User: How does a nanobody grip a site that mixes greasy helix faces with acidic loops? The target is the transcriptional regulator MraZ from Alphaproteobacteria.

Target sequence: MSDYFISCALNAIDGKNRLSIPADYRQVIFARTATKDLRLAPSRNATCLVGFDRDRPDQLMADHRARFASENSRERDRDATQIFSGMVPLTIDDAGRVVLPPVLKRLRKIEGHAFFIGLGDYFEIWDPWVYLATDDADEVALETLREELLARKLPIDGPPA

Starting nanobody: QVQLVESGGGLVQTGDSLRLSCAASGRTELIAGMGWFRQAPGKERELVAAIKFVDDKPYYADFAKGRFTISRDNAKNMLYLRMSSLKPEDTAVYYCAASEHFRGVTDEEKYAYWGQGTQVTVSS

A model of the two together, with the target as the first chain:
Amino acid sequence: MSDYFISCALNAIDGKNRLSIPADYRQVIFARTATKDLRLAPSRNATCLVGFDRDRPDQLMADHRARFASENSRERDRDATQIFSGMVPLTIDDAGRVVLPPVLKRLRKIEGHAFFIGLGDYFEIWDPWVYLATDDADEVALETLREELLARKLPIDGPPA
Amino acid sequence: QVQLVESGGGLVQTGDSLRLSCAASGRTELIAGMGWFRQAPGKERELVAAIKFVDDKPYYADFAKGRFTISRDNAKNMLYLRMSSLKPEDTAVYYCAASEHFRGVTDEEKYAYWGQGTQVTVSS
Repeated sequence: MSDYFISCALNAIDGKNRLSIPADYRQVIFARTATKDLRLAPSRNATCLVGFDRDRPDQLMADHRARFASENSRERDRDATQIFSGMVPLTIDDAGRVVLPPVLKRLRKIEGHAFFIGLGDYFEIWDPWVYLATDDADEVALETLREELLARKLPIDGPPA
Repeated sequence: QVQLVESGGGLVQTGDSLRLSCAASGRTELIAGMGWFRQAPGKERELVAAIKFVDDKPYYADFAKGRFTISRDNAKNMLYLRMSSLKPEDTAVYYCAASEHFRGVTDEEKYAYWGQGTQVTVSS
């Protein structure tokens, strides 16, 4: 039976850059690997982070090999660089949190809040207001985020001052 | 829940400039974007310009590009439309509108809140 990252969540990032990973996401990571080990990387496709268990890079490498017919090329190596070089290993602590590396926050404009979106095999982490501004944002996720922001008395027209 | 009041309309001559203002009040925390629409006599209402609040990204109808500028003052809940090089075909009632939707800011049906309109008349 495969476990999948599903649903959305909005969590605050504290003054020590600690971010709670949703409980059901922690359960998926543990079910797949029997560890609390997590990988985060800048997304290739959007202004967000992607996150997954420590075993997923094997599948990413298999997918990479399937895309390229020639054994070695500049194009193949550049594709691999975009997948793997920015990947950061993290461990979820006993409170269910990780410390977000400042470089990843800066590269994806994540400040005081993180919006999680499950994509089945992996998940995304967005700055909420970057997500609201994104042209290809999912309508259901947008409305979920809108309701979460309003419930917390956070503005929908831009990040708080 | 949201009230919109336009001002700044009037009679001007071809080539003149005019600035329209729109004051938003009430539950303005619900607004994700605003726009200006216009309706000339005998014509359907059409988009002039819109602005997406989260990034202040403007959108313009083709006839407005290069001549009109949409802007807002977030602190004062004000929307502006600066119109320059006005022509007689710009004569219309101009409406301020607000939307709770994050997408489709150029789509009139996304706008739930409307002002009463302000007349702009451009003479030869």

Reply: It has to cover nonpolar surface while accommodating nearby charges. The target offers W129, L132, A133 and L142 on helices, acidic D135, E139 and D157, and basic R146. All structures and binding effects here are computed, not measured. Numbering is sequential along each chain, and each candidate is compared with the parent, the best design so far.

User: Binder L30 in CDR1 hydrogen-bonds through its backbone to target R146, I31 grazes I156 and D157, and V54 in CDR2 rests against W129, L132, A133 and D157. How does L30Y/I31M/V54N alter recognition?

Reply: Predicted recognition worsens greatly, and no reliable pose emerges. A polar amide may suit valine's largely greasy niche poorly, though any of the swaps could be responsible.

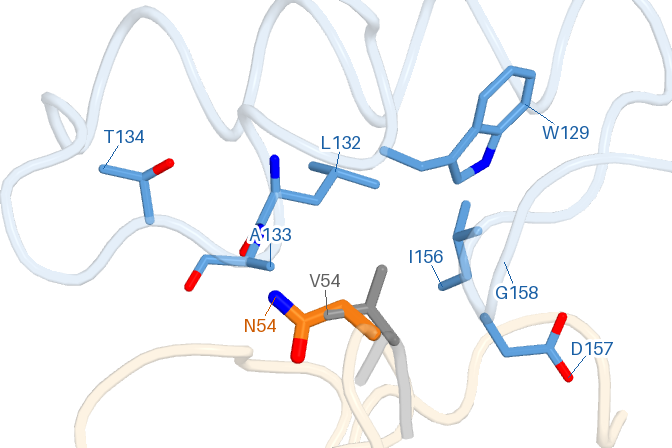
V54N overlaid on the parent's pose near W129, L132 and A133, with the old side chain gray, the new one orange and target residues blue. In every panel, a dashed line is a polar contact in that particular model; the discussion ignores those that don't recur across predictions.

User: Binder F102 in CDR3 lies against target L132, L142, R146 and I156. Would L30M/V54K/F102E be worth keeping?

Reply: No, predicted binding declines sharply, leaving the pose uncertain. Two hydrophobic contacts become charged, and burying those charges is probably costly.

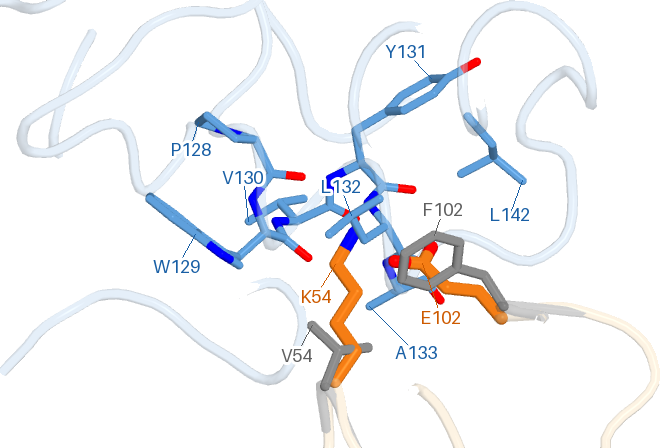
V54K and F102E overlaid on the parent's pose near W129, L132, A133 and L142.

User: L30M/V54T/Y59N also alters the binder's CDR2 tyrosine, which just brushes target D135. Does it give the target a stronger partner?

Reply: No, a far weaker one is predicted, without a dependable pose. Threonine is shaped like valine, so its hydroxyl may be unwelcome, but the other swaps cloud that inference.

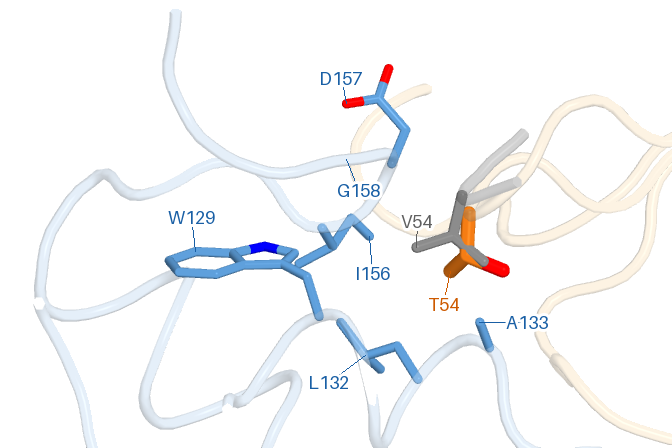
V54T beside W129, L132, A133 and D157.

User: Binder D55 in CDR2 sits against target A133. Does V54I/D55W/F102M compromise binding?

Reply: No, it roughly matches the parent in the predictions, so the parent stays. I54 keeps valine's contacts, W55 meets A133, and M102 trades I156 for E143. Binder K52 loses A133 and D135, while R72 and K110 gain salt bridges to D157 and E139. Keeping 54 and 102 nonpolar plausibly preserves the core.

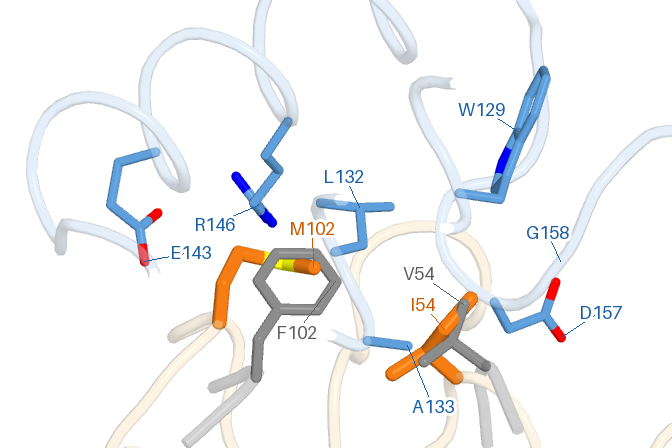
V54I and F102M among W129, L132, A133, E143 and R146.

User: Binder F53 in CDR2 leans on target D157, while I31 and Y59 make only glancing contacts. Does I31G/F53S/Y59P bind less well?

Reply: Yes, much less well by prediction, with no trustworthy pose. Glycine and serine remove packing surface, and proline may distort the backbone.

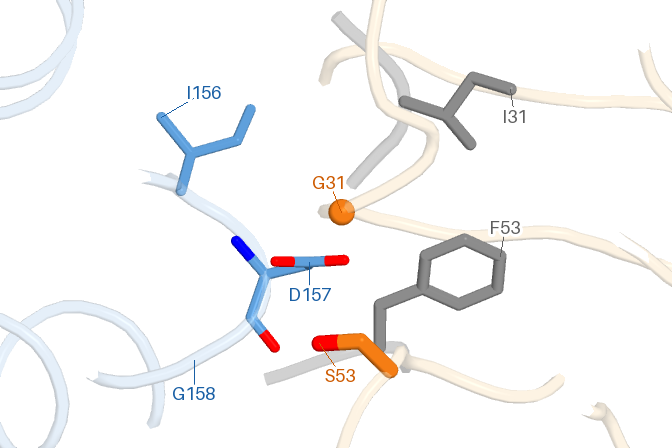
F53S and I31G overlaid on the parent's pose near I156, D157 and G158.

User: Is Y59H alone, at that light contact with target D135, a tighter or looser binder?

Reply: Neither; predicted affinity about equals the parent's, and the swap is dropped. H59 makes no lasting contact, while binder R103 gains a salt bridge to E139. The tyrosine seems to contribute little in this parent.

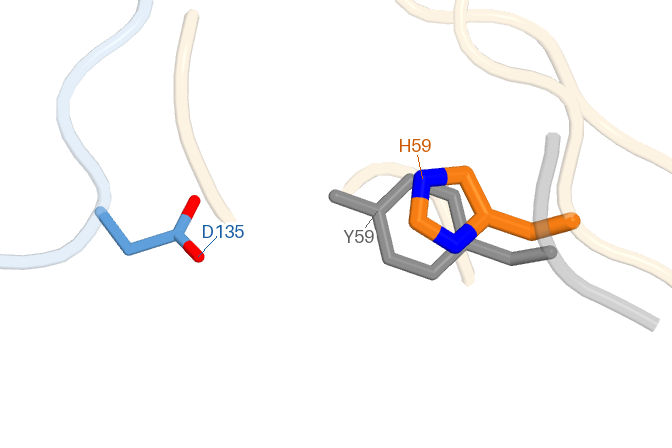
Y59H with target D135.

User: How does D55N, at the contact with target A133, alter recognition?

Reply: Predicted recognition improves, making this the new parent. N55 still touches A133. Elsewhere on the binder, L30 reaches L150, K52 hydrogen-bonds to the L132 backbone, and Y59 hydrogen-bonds to D135. Shedding a negative charge near an acidic surface, while keeping shape and polarity, may help the loop settle.

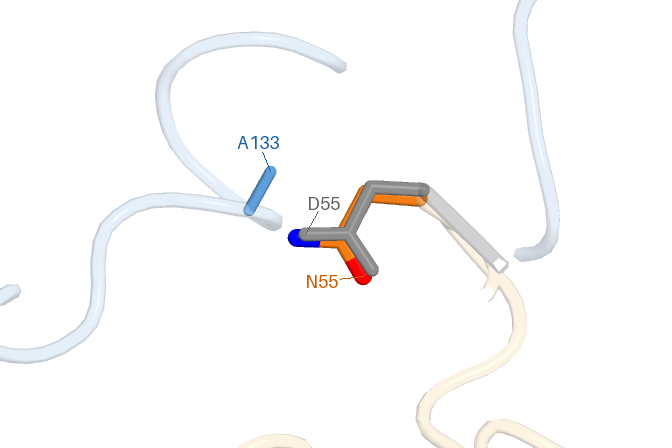
D55N next to target A133.

User: Binder K57 in CDR2 now pairs with target D135. R103 in CDR3 hydrogen-bonds to the A137 backbone and contacts A137, E139 and L142. Would K57E/F102L/R103Y be worth keeping?

Reply: No, predicted binding falls steeply and no convincing pose is found. Two positive charges facing acidic residues disappear, one becoming negative, which probably hurts. The smaller side chain at 102 may also contribute.

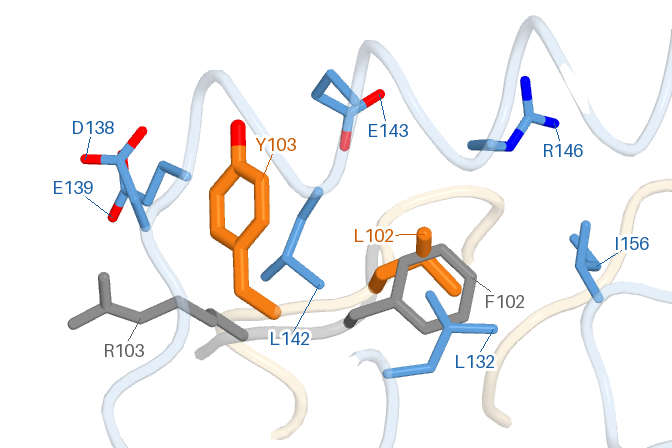
F102L and R103Y near L132, E139, L142 and R146.

User: Does N55L, again facing target A133, make a stronger partner?

Reply: No, a weaker one is predicted. L55 still touches A133 and binder R72 pairs with D157, but K52 loses its L132 hydrogen bond and A133 contact, and K57 loses D135. Neutrality alone seems insufficient; asparagine may better support its neighbours. Bulk is a doubtful explanation, since tryptophan is tolerated here alongside other swaps.

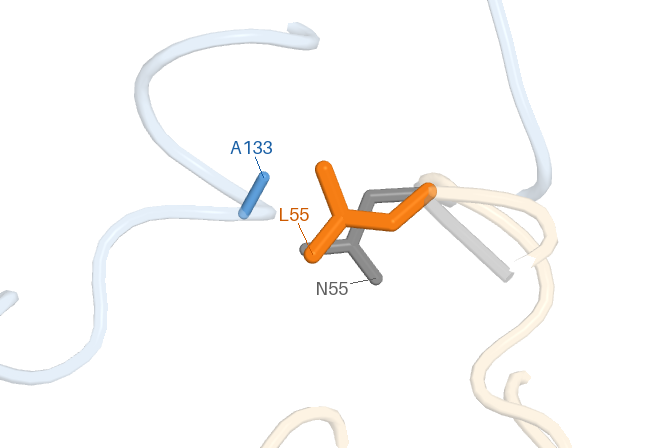
N55L next to target A133.

User: I31L/V54L/R103H alters the binder's slight contact with I156, its valine against W129, and its arginine at A137. Does that compromise binding?

Reply: Yes, severely in the predictions, and the pose is unresolved. Histidine is shorter than arginine and mostly neutral, and leucine branches differently from valine or isoleucine. Either change could spoil the fit.

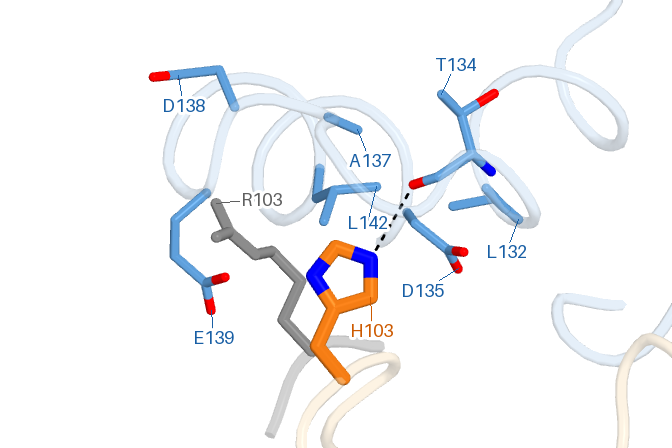
R103H near D135, A137, E139 and L142.

User: Binder Y59 now hydrogen-bonds to target D135. Does Y59P/F102L/R103S, which also alters both CDR3 contacts with L142, bind less well?

Reply: Yes, predicted binding is far poorer. P59 loses D135, and L102 loses I156 while gaining a backbone hydrogen bond to E143. S103 hydrogen-bonds to E139 but gives up A137 and L142. Binder K52 also loses A133 and D135, and E100 packs less against R146. Shorter side chains probably leave the site underfilled.

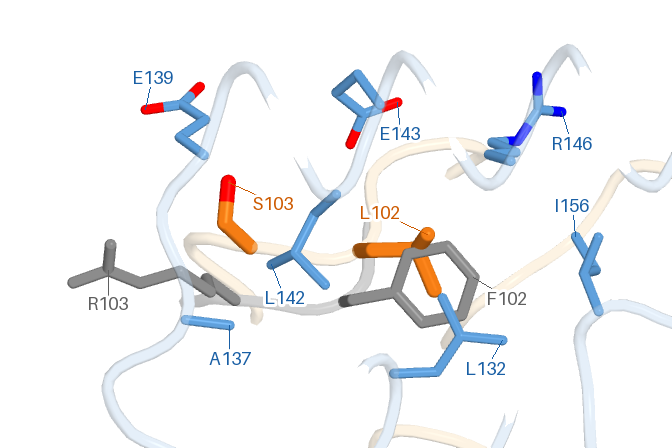
F102L and R103S among L132, A137, E139, L142 and R146.

User: Binder L30 touches target R146 and L150, R103 holds A137, and K110 in CDR3 only skims E139. Is L30I/R103K/K110R tighter or looser?

Reply: Tighter by prediction, so it becomes the parent. I30 keeps the R146 backbone bond but leaves L150. K103 retains the A137 hydrogen bond and L142 contact. R110 forms a salt bridge with E139, as framework R72 does with D157, although K52 and Y59 lose their bonds to D135. Better charge pairing may explain the gain, but no swap is isolated.

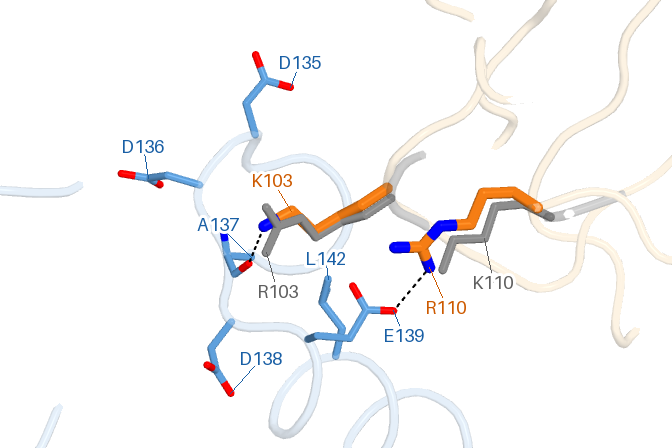
R103K and K110R near D135, A137, E139 and L142.

User: Binder E100 in CDR3 meets target R146 through a salt bridge, packing and a backbone hydrogen bond. F53 contacts D157, and R110 pairs with E139. How does F53V/E100I/R110P alter recognition?

Reply: Predicted recognition becomes much worse. V53 still meets D157, I100 keeps only the backbone bond, and P110 leaves E139. Binder R72 loses D157, K52 shifts its hydrogen bond from L132 to A133, and K52 and Y59 regain D135. Lost charge pairs or a proline-distorted CDR3 could be responsible.

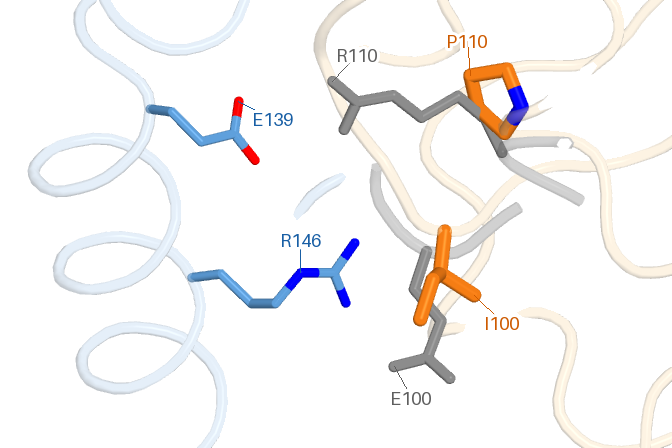
E100I and R110P with E139 and R146.

User: Binder E108 in CDR3 has no persistent target contact. Would E108A be worth keeping?

Reply: Not especially; predicted binding barely changes, and the parent stays. Alanine makes no lasting contact either, consistent with a position outside the interface.

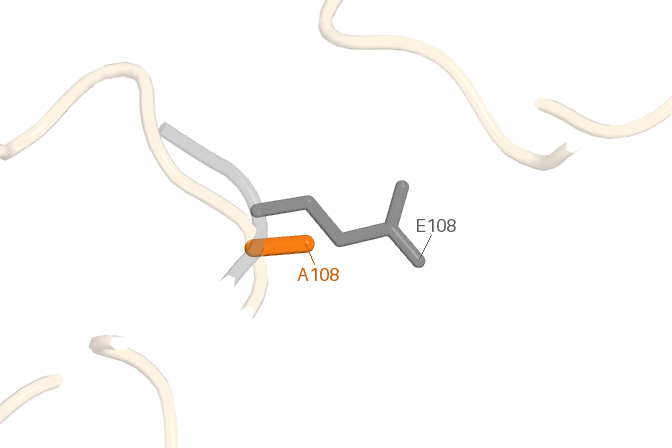
E108A, with no target residue close enough to draw.

User: Binder D56 and P58 in CDR2 have no stable target contacts, while E100 still pairs with R146. Does D56S/P58T/E100K make a stronger partner?

Reply: Yes, a stronger one is predicted, and it becomes the parent. S56 and T58 stay clear of the target, and binder K103 gains contact with E139. K100 keeps the backbone bond and packing against R146, but puts like charges close together. The contacts don't explain the gain well. A more positive binder may suit this acidic site, or CDR2 may sit differently.

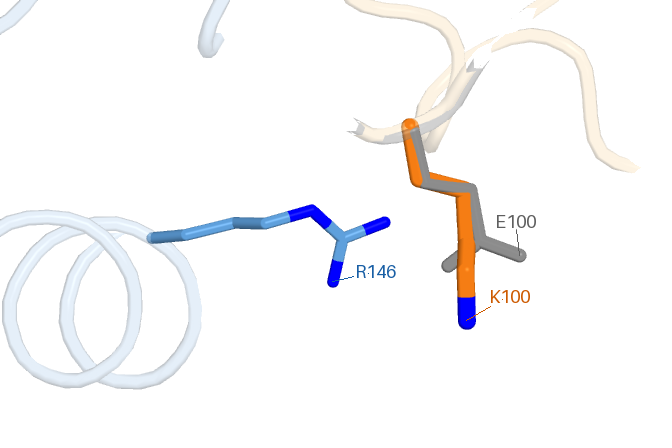
E100K beside target R146.

User: Which design is best overall?

Reply: That one, carrying L30I/D55N/D56S/P58T/E100K/R103K/K110R. It is predicted to bind far better than the start, with a confidently modelled interface.

Final nanobody: QVQLVESGGGLVQTGDSLRLSCAASGRTEIIAGMGWFRQAPGKERELVAAIKFVNSKTYYADFAKGRFTISRDNAKNMLYLRMSSLKPEDTAVYYCAASKHFKGVTDEERYAYWGQGTQVTVSS

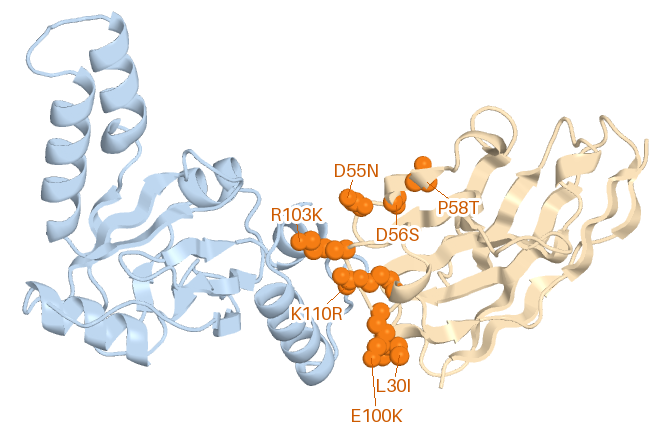
The final complex, target pale blue and binder pale orange, with side chains that differ from the start as orange spheres.

User: What does this target want from a binder?

Reply: The predictions favor a hydrophobic core: valine or perhaps isoleucine at binder 54 against target W129, L132 and A133, and phenylalanine or perhaps methionine at 102 against L132 and L142. Nearby, F53 covers D157, K52 hydrogen-bonds to the L132 backbone, and asparagine is preferred at 55.

Around that core, they favor long, positive side chains: binder K57 at target D135, R72 at D157, R110 at E139, and lysine or arginine at 103 reaching the A137 backbone. Target R146 takes backbone hydrogen bonds from binder 30 and 100, and a salt bridge there appears dispensable.

They disfavor leucine at 55. They also argue against polar or charged residues at 54, glutamate or leucine at 102, loss of positive charge at 57 or 103, and proline at 59 or 110, though these warnings rest on combined swaps and are less certain.